# Substitutions in a minibinder designed against EutQ

The target is the ethanolamine utilization protein EutQ from Alphaproteobacteria.

Target sequence: MTKTTPARVVPFDQLDFAPRFDYGHMAKVTEVIGGGDGSLLGTGFGRFENAEIPWTVKYDEVLLVLEGEVTVRTAEGDLTAAPRDCIWLPNGTELTYIAESALVFYAIQPTNWAEE

Starting binder sequence: SELDRKERVLKKVQKAYEKNYEKYKTTTDVYDLKKLQSEVGDYIYKSKVNMKYLIENLDNKRARRILKKYEKILKKNEKLLKKVKKKIKKAEQ

Folding the sequences together gives this model.
Amino acid sequence: MTKTTPARVVPFDQLDFAPRFDYGHMAKVTEVIGGGDGSLLGTGFGRFENAEIPWTVKYDEVLLVLEGEVTVRTAEGDLTAAPRDCIWLPNGTELTYIAESALVFYAIQPTNWAEE
Amino acid sequence: SELDRKERVLKKVQKAYEKNYEKYKTTTDVYDLKKLQSEVGDYIYKSKVNMKYLIENLDNKRARRILKKYEKILKKNEKLLKKVKKKIKKAEQ
Repeated sequence: MTKTTPARVVPFDQLDFAPRFDYGHMAKVTEVIGGGDGSLLGTGFGRFENAEIPWTVKYDEVLLVLEGEVTVRTAEGDLTAAPRDCIWLPNGTELTYIAESALVFYAIQPTNWAEE
Repeated sequence: SELDRKERVLKKVQKAYEKNYEKYKTTTDVYDLKKLQSEVGDYIYKSKVNMKYLIENLDNKRARRILKKYEKILKKNEKLLKKVKKKIKKAEQ
């Protein structure tokens, strides 16, 4: 049973990025708020460097681009986002994340997808 | 119960390993191999997430038993991941 943590600031400069998808340094993420906080939302930052990462999302996801450019390649075409753009990725979307250098904020639901 | 949930996830990870090992044997396309790399990595992540609870509950005999099974499948998936990465590297030459 996970208690809801209190409202607080999560300072960006104190976050530690760790590899995502086992692609070494091509994609790193750091959680901001998730299941450990009693939240139904999973949120964090993602950093892409020379990335080309095929994936099928297991959650509903919105990406907000903060720095650089992100392309999400799907069977129906490429979706390219610049800073301040959002990308909507419904659960089950088959895609490839493509980015030379980018920083994103992500929000996913359900946050506990890995425990199901 | 929480332990019931951990066992259900364990069964999913074990089943996924069998499917992914078969995909590894039959897949030659680089893009499909990279998709497989991502999937195997995801199940390694799932295993570690669910093992955390078990490690925090080592006083429970059932938790220790389930944890040993997670350790076994984690090792198998880590080996499979290495195999997939090698196949990708060879295919990109």

All structures and effects described here are computational predictions, not measurements.

## Gly41Asn

Gly41Asn is predicted to be inconsequential for binding. In binder helix 2, glycine only grazes target Asp22, whereas asparagine hydrogen-bonds to it and rests against target Phe21. Binder Lys12 and Lys34 lose contacts, perhaps offsetting these gains. The starting sequence remains the best design so far.

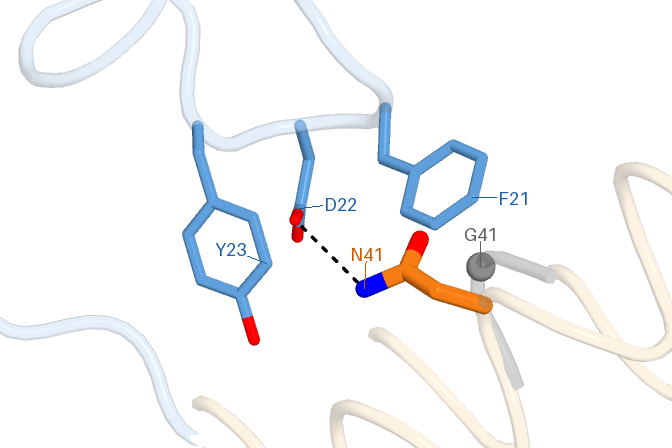
Gly41Asn near target Phe21, Asp22 and Tyr23, with the old side chain gray, the new one orange and target residues blue. In every panel, a dashed line is a polar contact in that particular model; the discussion ignores those that don't recur across predictions.

## Lys35Pro

The predicted binding outlook for Lys35Pro is negative. The helix 2 lysine lies against target Pro54 and forms a salt bridge with target Glu94, but the mutant cannot be placed reliably. Proline removes the charge and tends to disrupt helices, and either may contribute. Lys35 stays.

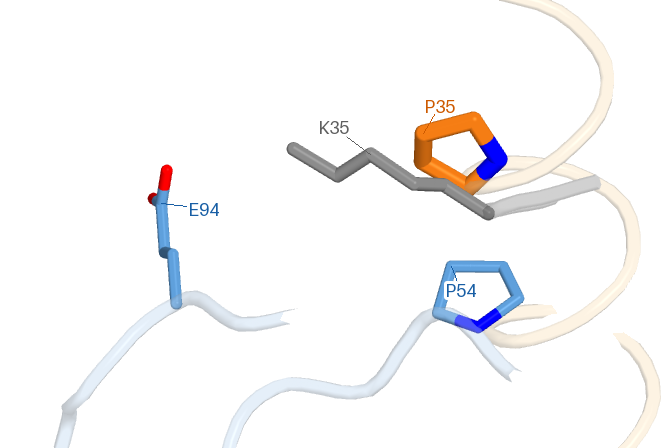
Lys35Pro near target Pro54 and Glu94.

## Lys34Arg

Lys34Arg moves predicted binding in neither direction. Both residues meet target Pro54 and hydrogen-bond through their backbone to target Tyr23. A backbone bond needs no particular side chain, which may explain this tolerance in helix 2. The substitution is not adopted.

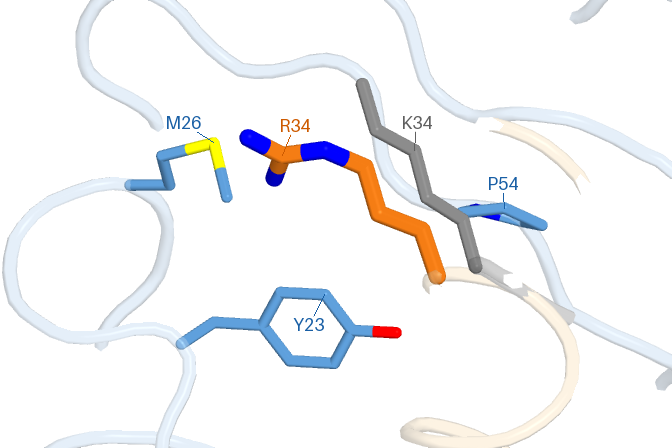
Lys34Arg near target Tyr23, Met26 and Pro54.

## Asp42Leu

The Asp42Leu mutant is predicted to bind far more tightly than the best design so far. The helix 2 aspartate sits against target Trp55 and Trp113 and pairs with target Lys58. Leucine keeps both tryptophan contacts, and its nonpolar surface probably suits their rings better than a carboxylate does. The salt bridges from binder positions 39 and 42 to Lys58 disappear, while binder Lys34 gains one with target Glu52. Leu42 is carried forward.

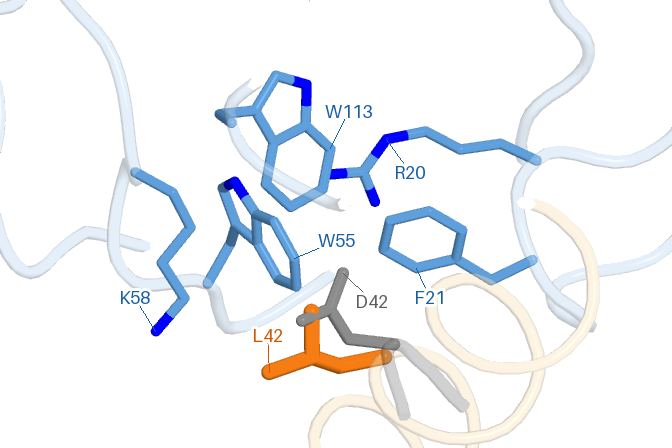
Asp42Leu near target Arg20, Phe21, Trp55, Lys58 and Trp113.

## Asn77Ser

Asn77Ser leaves predicted affinity about where it was. Neither residue at this helix 3 position engages the target consistently, so exchanging one small polar group for another presumably matters little. The Leu42 design remains the best so far.

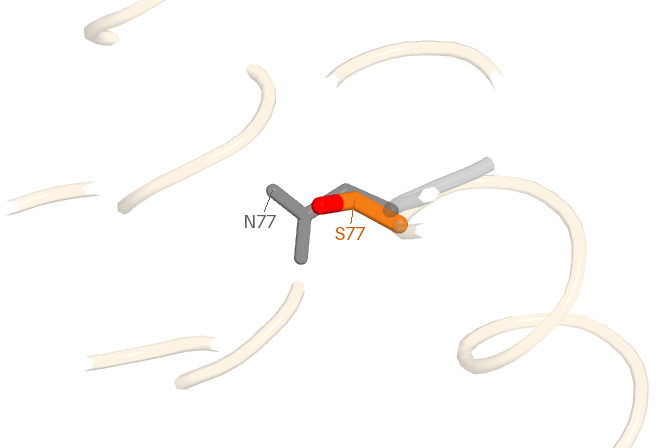
Asn77Ser, with no target residue near enough to be shown.

## Lys34Met

Lys34Met has little effect on predicted binding. Methionine preserves the backbone bond to target Tyr23 and the contact with target Pro54, and still touches target Glu52 without pairing with it. The salt bridge thus appears dispensable, with a long, flexible side chain sufficient here. Lys34 is retained.

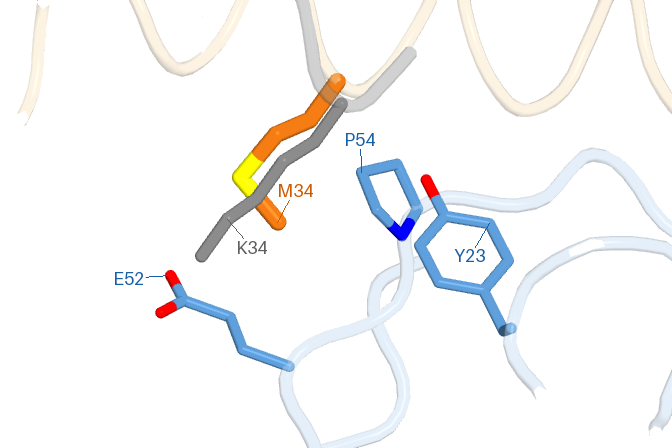
Lys34Met near target Tyr23, Glu52 and Pro54.

## Lys12Tyr

For Lys12Tyr, the computed outlook is strongly negative. The helix 1 lysine only brushes target Glu116, and tyrosine finds no lasting partner. Binder Val9 also loses Glu116, and binder Lys85 loses target Asp22. A positive charge near the target's acidic end may matter more than the faint contact suggests. The mutant is discarded.

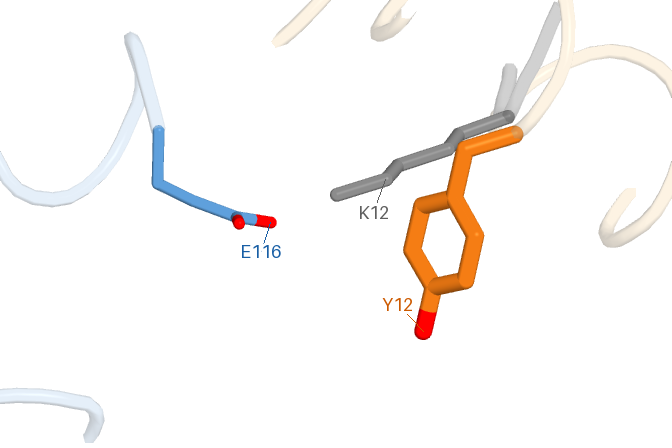
Lys12Tyr near target Glu116.

## Lys35Leu

Lys35Leu sends predicted binding sharply downward. Leucine touches target Pro54 just as lysine does, and lysine no longer pairs with target Glu94 in this background. The Lys34 salt bridge to target Glu52 is lost, but Lys34Met tolerated that, so the contacts do not explain the drop. Having outperformed both proline and leucine, Lys35 stays.

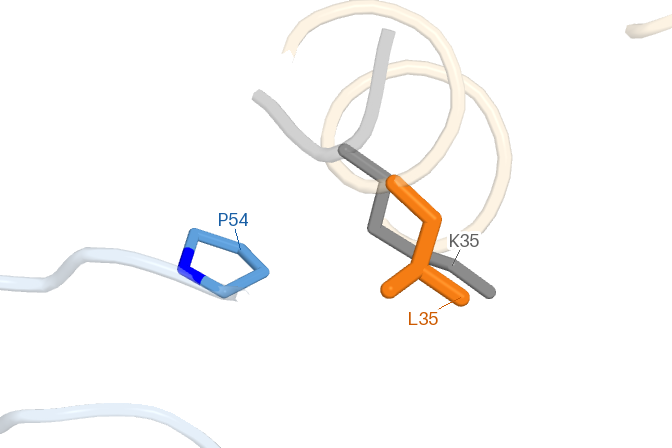
Lys35Leu near target Pro54.

## Lys46Glu

The Lys46Glu mutant is expected to bind far more weakly than the best design so far. The helix 2 lysine contacts target Ala114 and hydrogen-bonds to the backbone of target Glu116, while the mutant yields no dependable binding arrangement. Glutamate cannot donate that bond and is probably repelled by target Glu115 and Glu116. It is not kept.

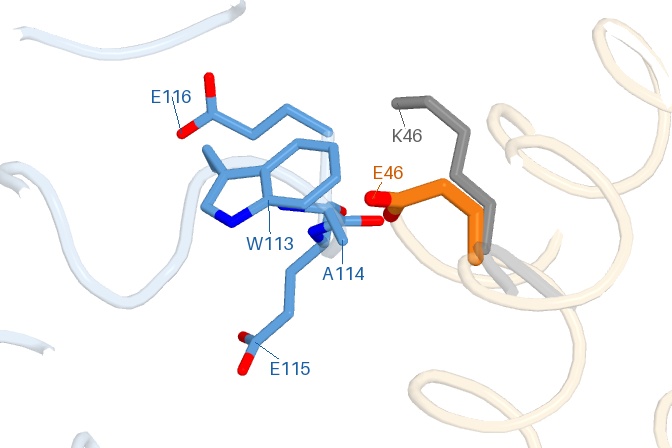
Lys46Glu overlaid on the earlier design's pose, near target Trp113, Ala114, Glu115 and Glu116.

## Lys46Ile

Lys46Ile weakens predicted affinity. Isoleucine scarcely reaches target Ala114 and makes no bond to target Glu116, from which binder Val9 also separates. Together with the glutamate result, this suggests that the position needs a long, positively charged hydrogen-bond donor. Lys46 is retained.

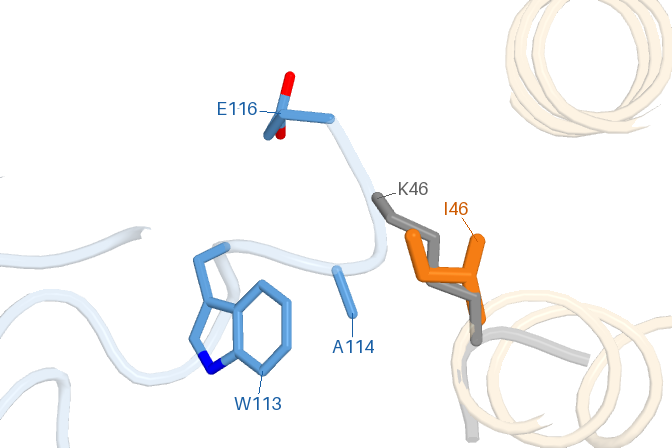
Lys46Ile near target Trp113, Ala114 and Glu116.

## Val9Trp

Val9Trp is predicted to be very harmful to binding. Valine in helix 1 rests against target Glu116, whereas the tryptophan mutant has no well-defined placement on the target. The large ring may crowd the target's terminal residues. Val9 stays.

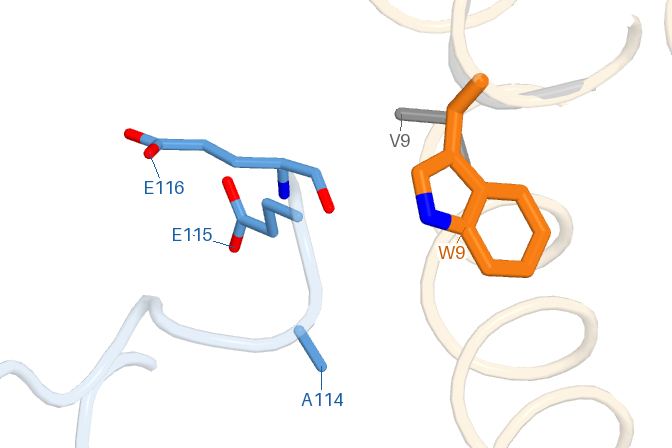
Val9Trp overlaid on the earlier design's pose, near target Ala114, Glu115 and Glu116.

## Gly41Asn with Leu42 present

In this background, the predicted outlook for Gly41Asn is strongly positive. Glycine only skims target Phe21, while asparagine lies against it and hydrogen-bonds to target Asp22. Binder Gln37 also gains a bond to Asp22, although binder Lys34 and Ser38 lose theirs to target Tyr23.

Asparagine made the same contacts beside Asp42 without a predicted benefit, so they cannot be the whole explanation. Leu42 may seat the helix in a way that lets them count. The Asn41/Leu42 design becomes the best so far.

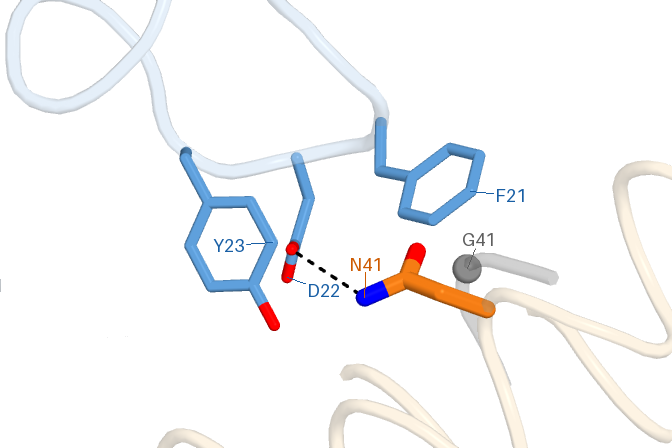
Gly41Asn in the Leu42 background, near target Phe21, Asp22 and Tyr23.

## Val9Tyr

Val9Tyr drives computed binding steeply downward. Valine still touches target Glu116, but no credible complex emerges with tyrosine. The similar result with tryptophan suggests too little room for an aromatic ring. The substitution is dropped.

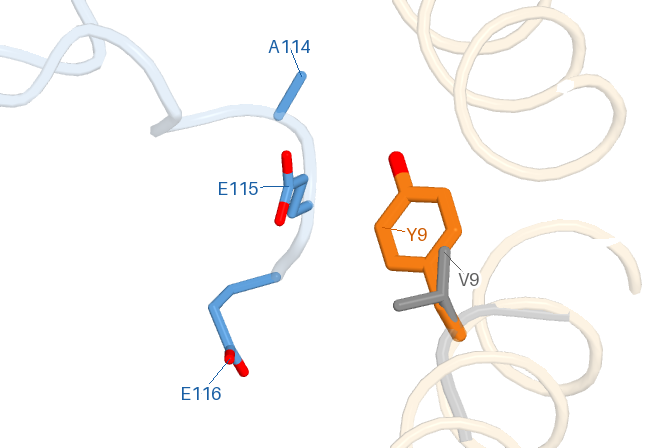
Val9Tyr overlaid on the earlier design's pose, near target Ala114, Glu115 and Glu116.

## Gln37Asn

The Gln37Asn mutant is predicted to bind much more weakly than the best design so far. From helix 2, glutamine hydrogen-bonds to target Asp22 and lies along target Tyr23. Asparagine hardly contacts either, probably because its amide sits one methylene closer to the backbone. Gln37 is kept.

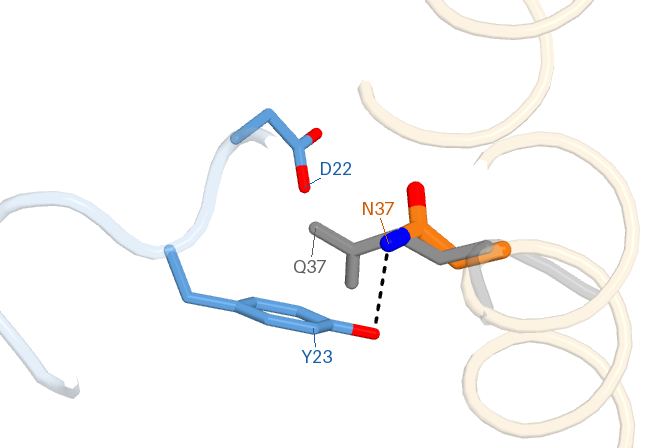
Gln37Asn near target Asp22 and Tyr23.

## Ser38Asn

Ser38Asn greatly reduces predicted affinity. The helix 2 serine hydrogen-bonds to the backbone of target Pro54, and the mutant's position on the target is uncertain. So close an approach may admit a small hydroxyl but not a bulkier amide. Ser38 stays.

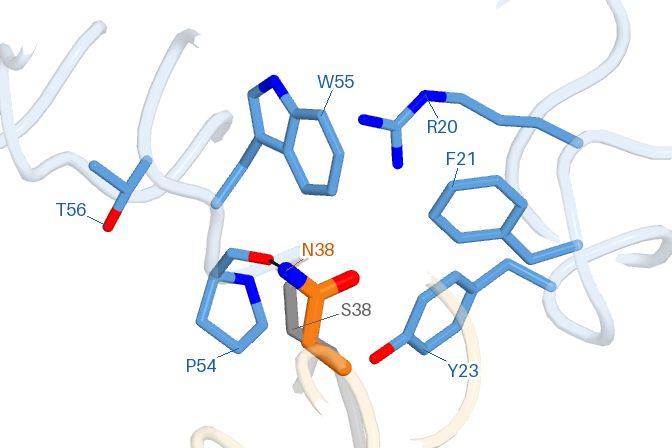
Ser38Asn near target Arg20, Phe21, Tyr23, Pro54, Trp55 and Thr56.

## Leu81Glu

Leu81Glu is predicted to be highly detrimental to binding. Both residues reach target Asp22 from helix 3, but glutamate sets one negative charge beside another. Binder Gln37 and Asn41 lose their hydrogen bonds to Asp22, and binder Lys85 loses contact with it, consistent with repulsion unsettling the whole cluster. Leu81 is retained.

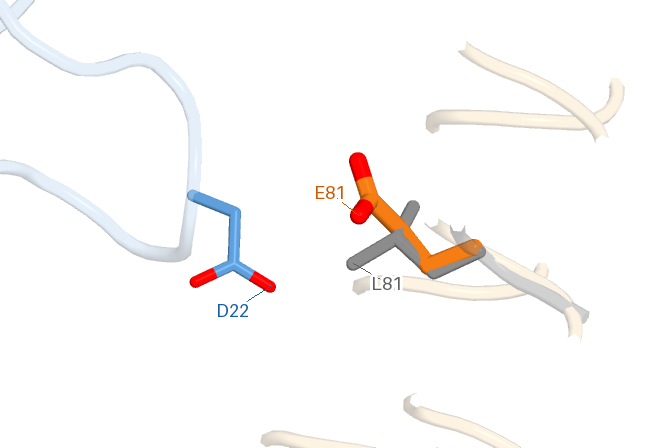
Leu81Glu near target Asp22.

## Lys6Leu

The modelled binding outlook for Lys6Leu is negative. The helix 1 lysine makes marginal contact with target Glu115, and leucine has no persistent partner. Binder Arg5 gains a bond to the Glu115 backbone, which may not make up for the lost electrostatic attraction. The substitution is not adopted.

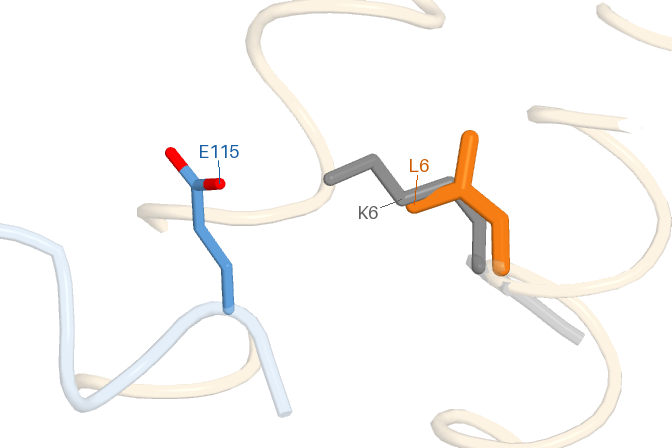
Lys6Leu near target Glu115.

## Final design

The best design overall is Gly41Asn/Asp42Leu, which has a confidently modelled interface and is predicted to bind far better than the starting design.

Final binder sequence: SELDRKERVLKKVQKAYEKNYEKYKTTTDVYDLKKLQSEVNLYIYKSKVNMKYLIENLDNKRARRILKKYEKILKKNEKLLKKVKKKIKKAEQ

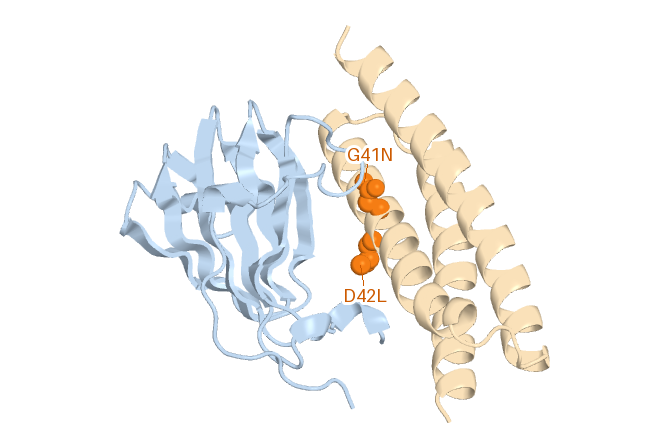
The final complex, with the target pale blue, the binder pale orange and the side chains that differ from the start as orange spheres.

## What the predictions favor against EutQ

Binder helix 2 carries most of the interface. The predictions favor nonpolar leucine at position 42, against target Trp55, Lys58 and Trp113, with asparagine at 41 meeting target Phe21 and Asp22. The asparagine helps only once the leucine is present. Target Asp22 is best surrounded by hydrogen-bond donors and positive charge, supplied by binder Gln37, Asn41 and Lys85, with uncharged Leu81 alongside.

Around target Pro54, the predictions favor a small serine at binder position 38 and lysine at 35. Position 34 tolerates lysine, arginine or methionine, and position 77 accepts either small polar residue tried. Binder Tyr31, Tyr45, Val49 and Asn50 also contact the target but were not varied.

The target's acidic end, Glu115 and Glu116, appears to prefer lysines at binder positions 6, 12 and 46 and a compact valine at 9. The changes to avoid, according to the predictions, are removing those lysines or Lys35, introducing acids at 46 or 81, adding bulk at 9 or 38, and shortening the side chain at 37.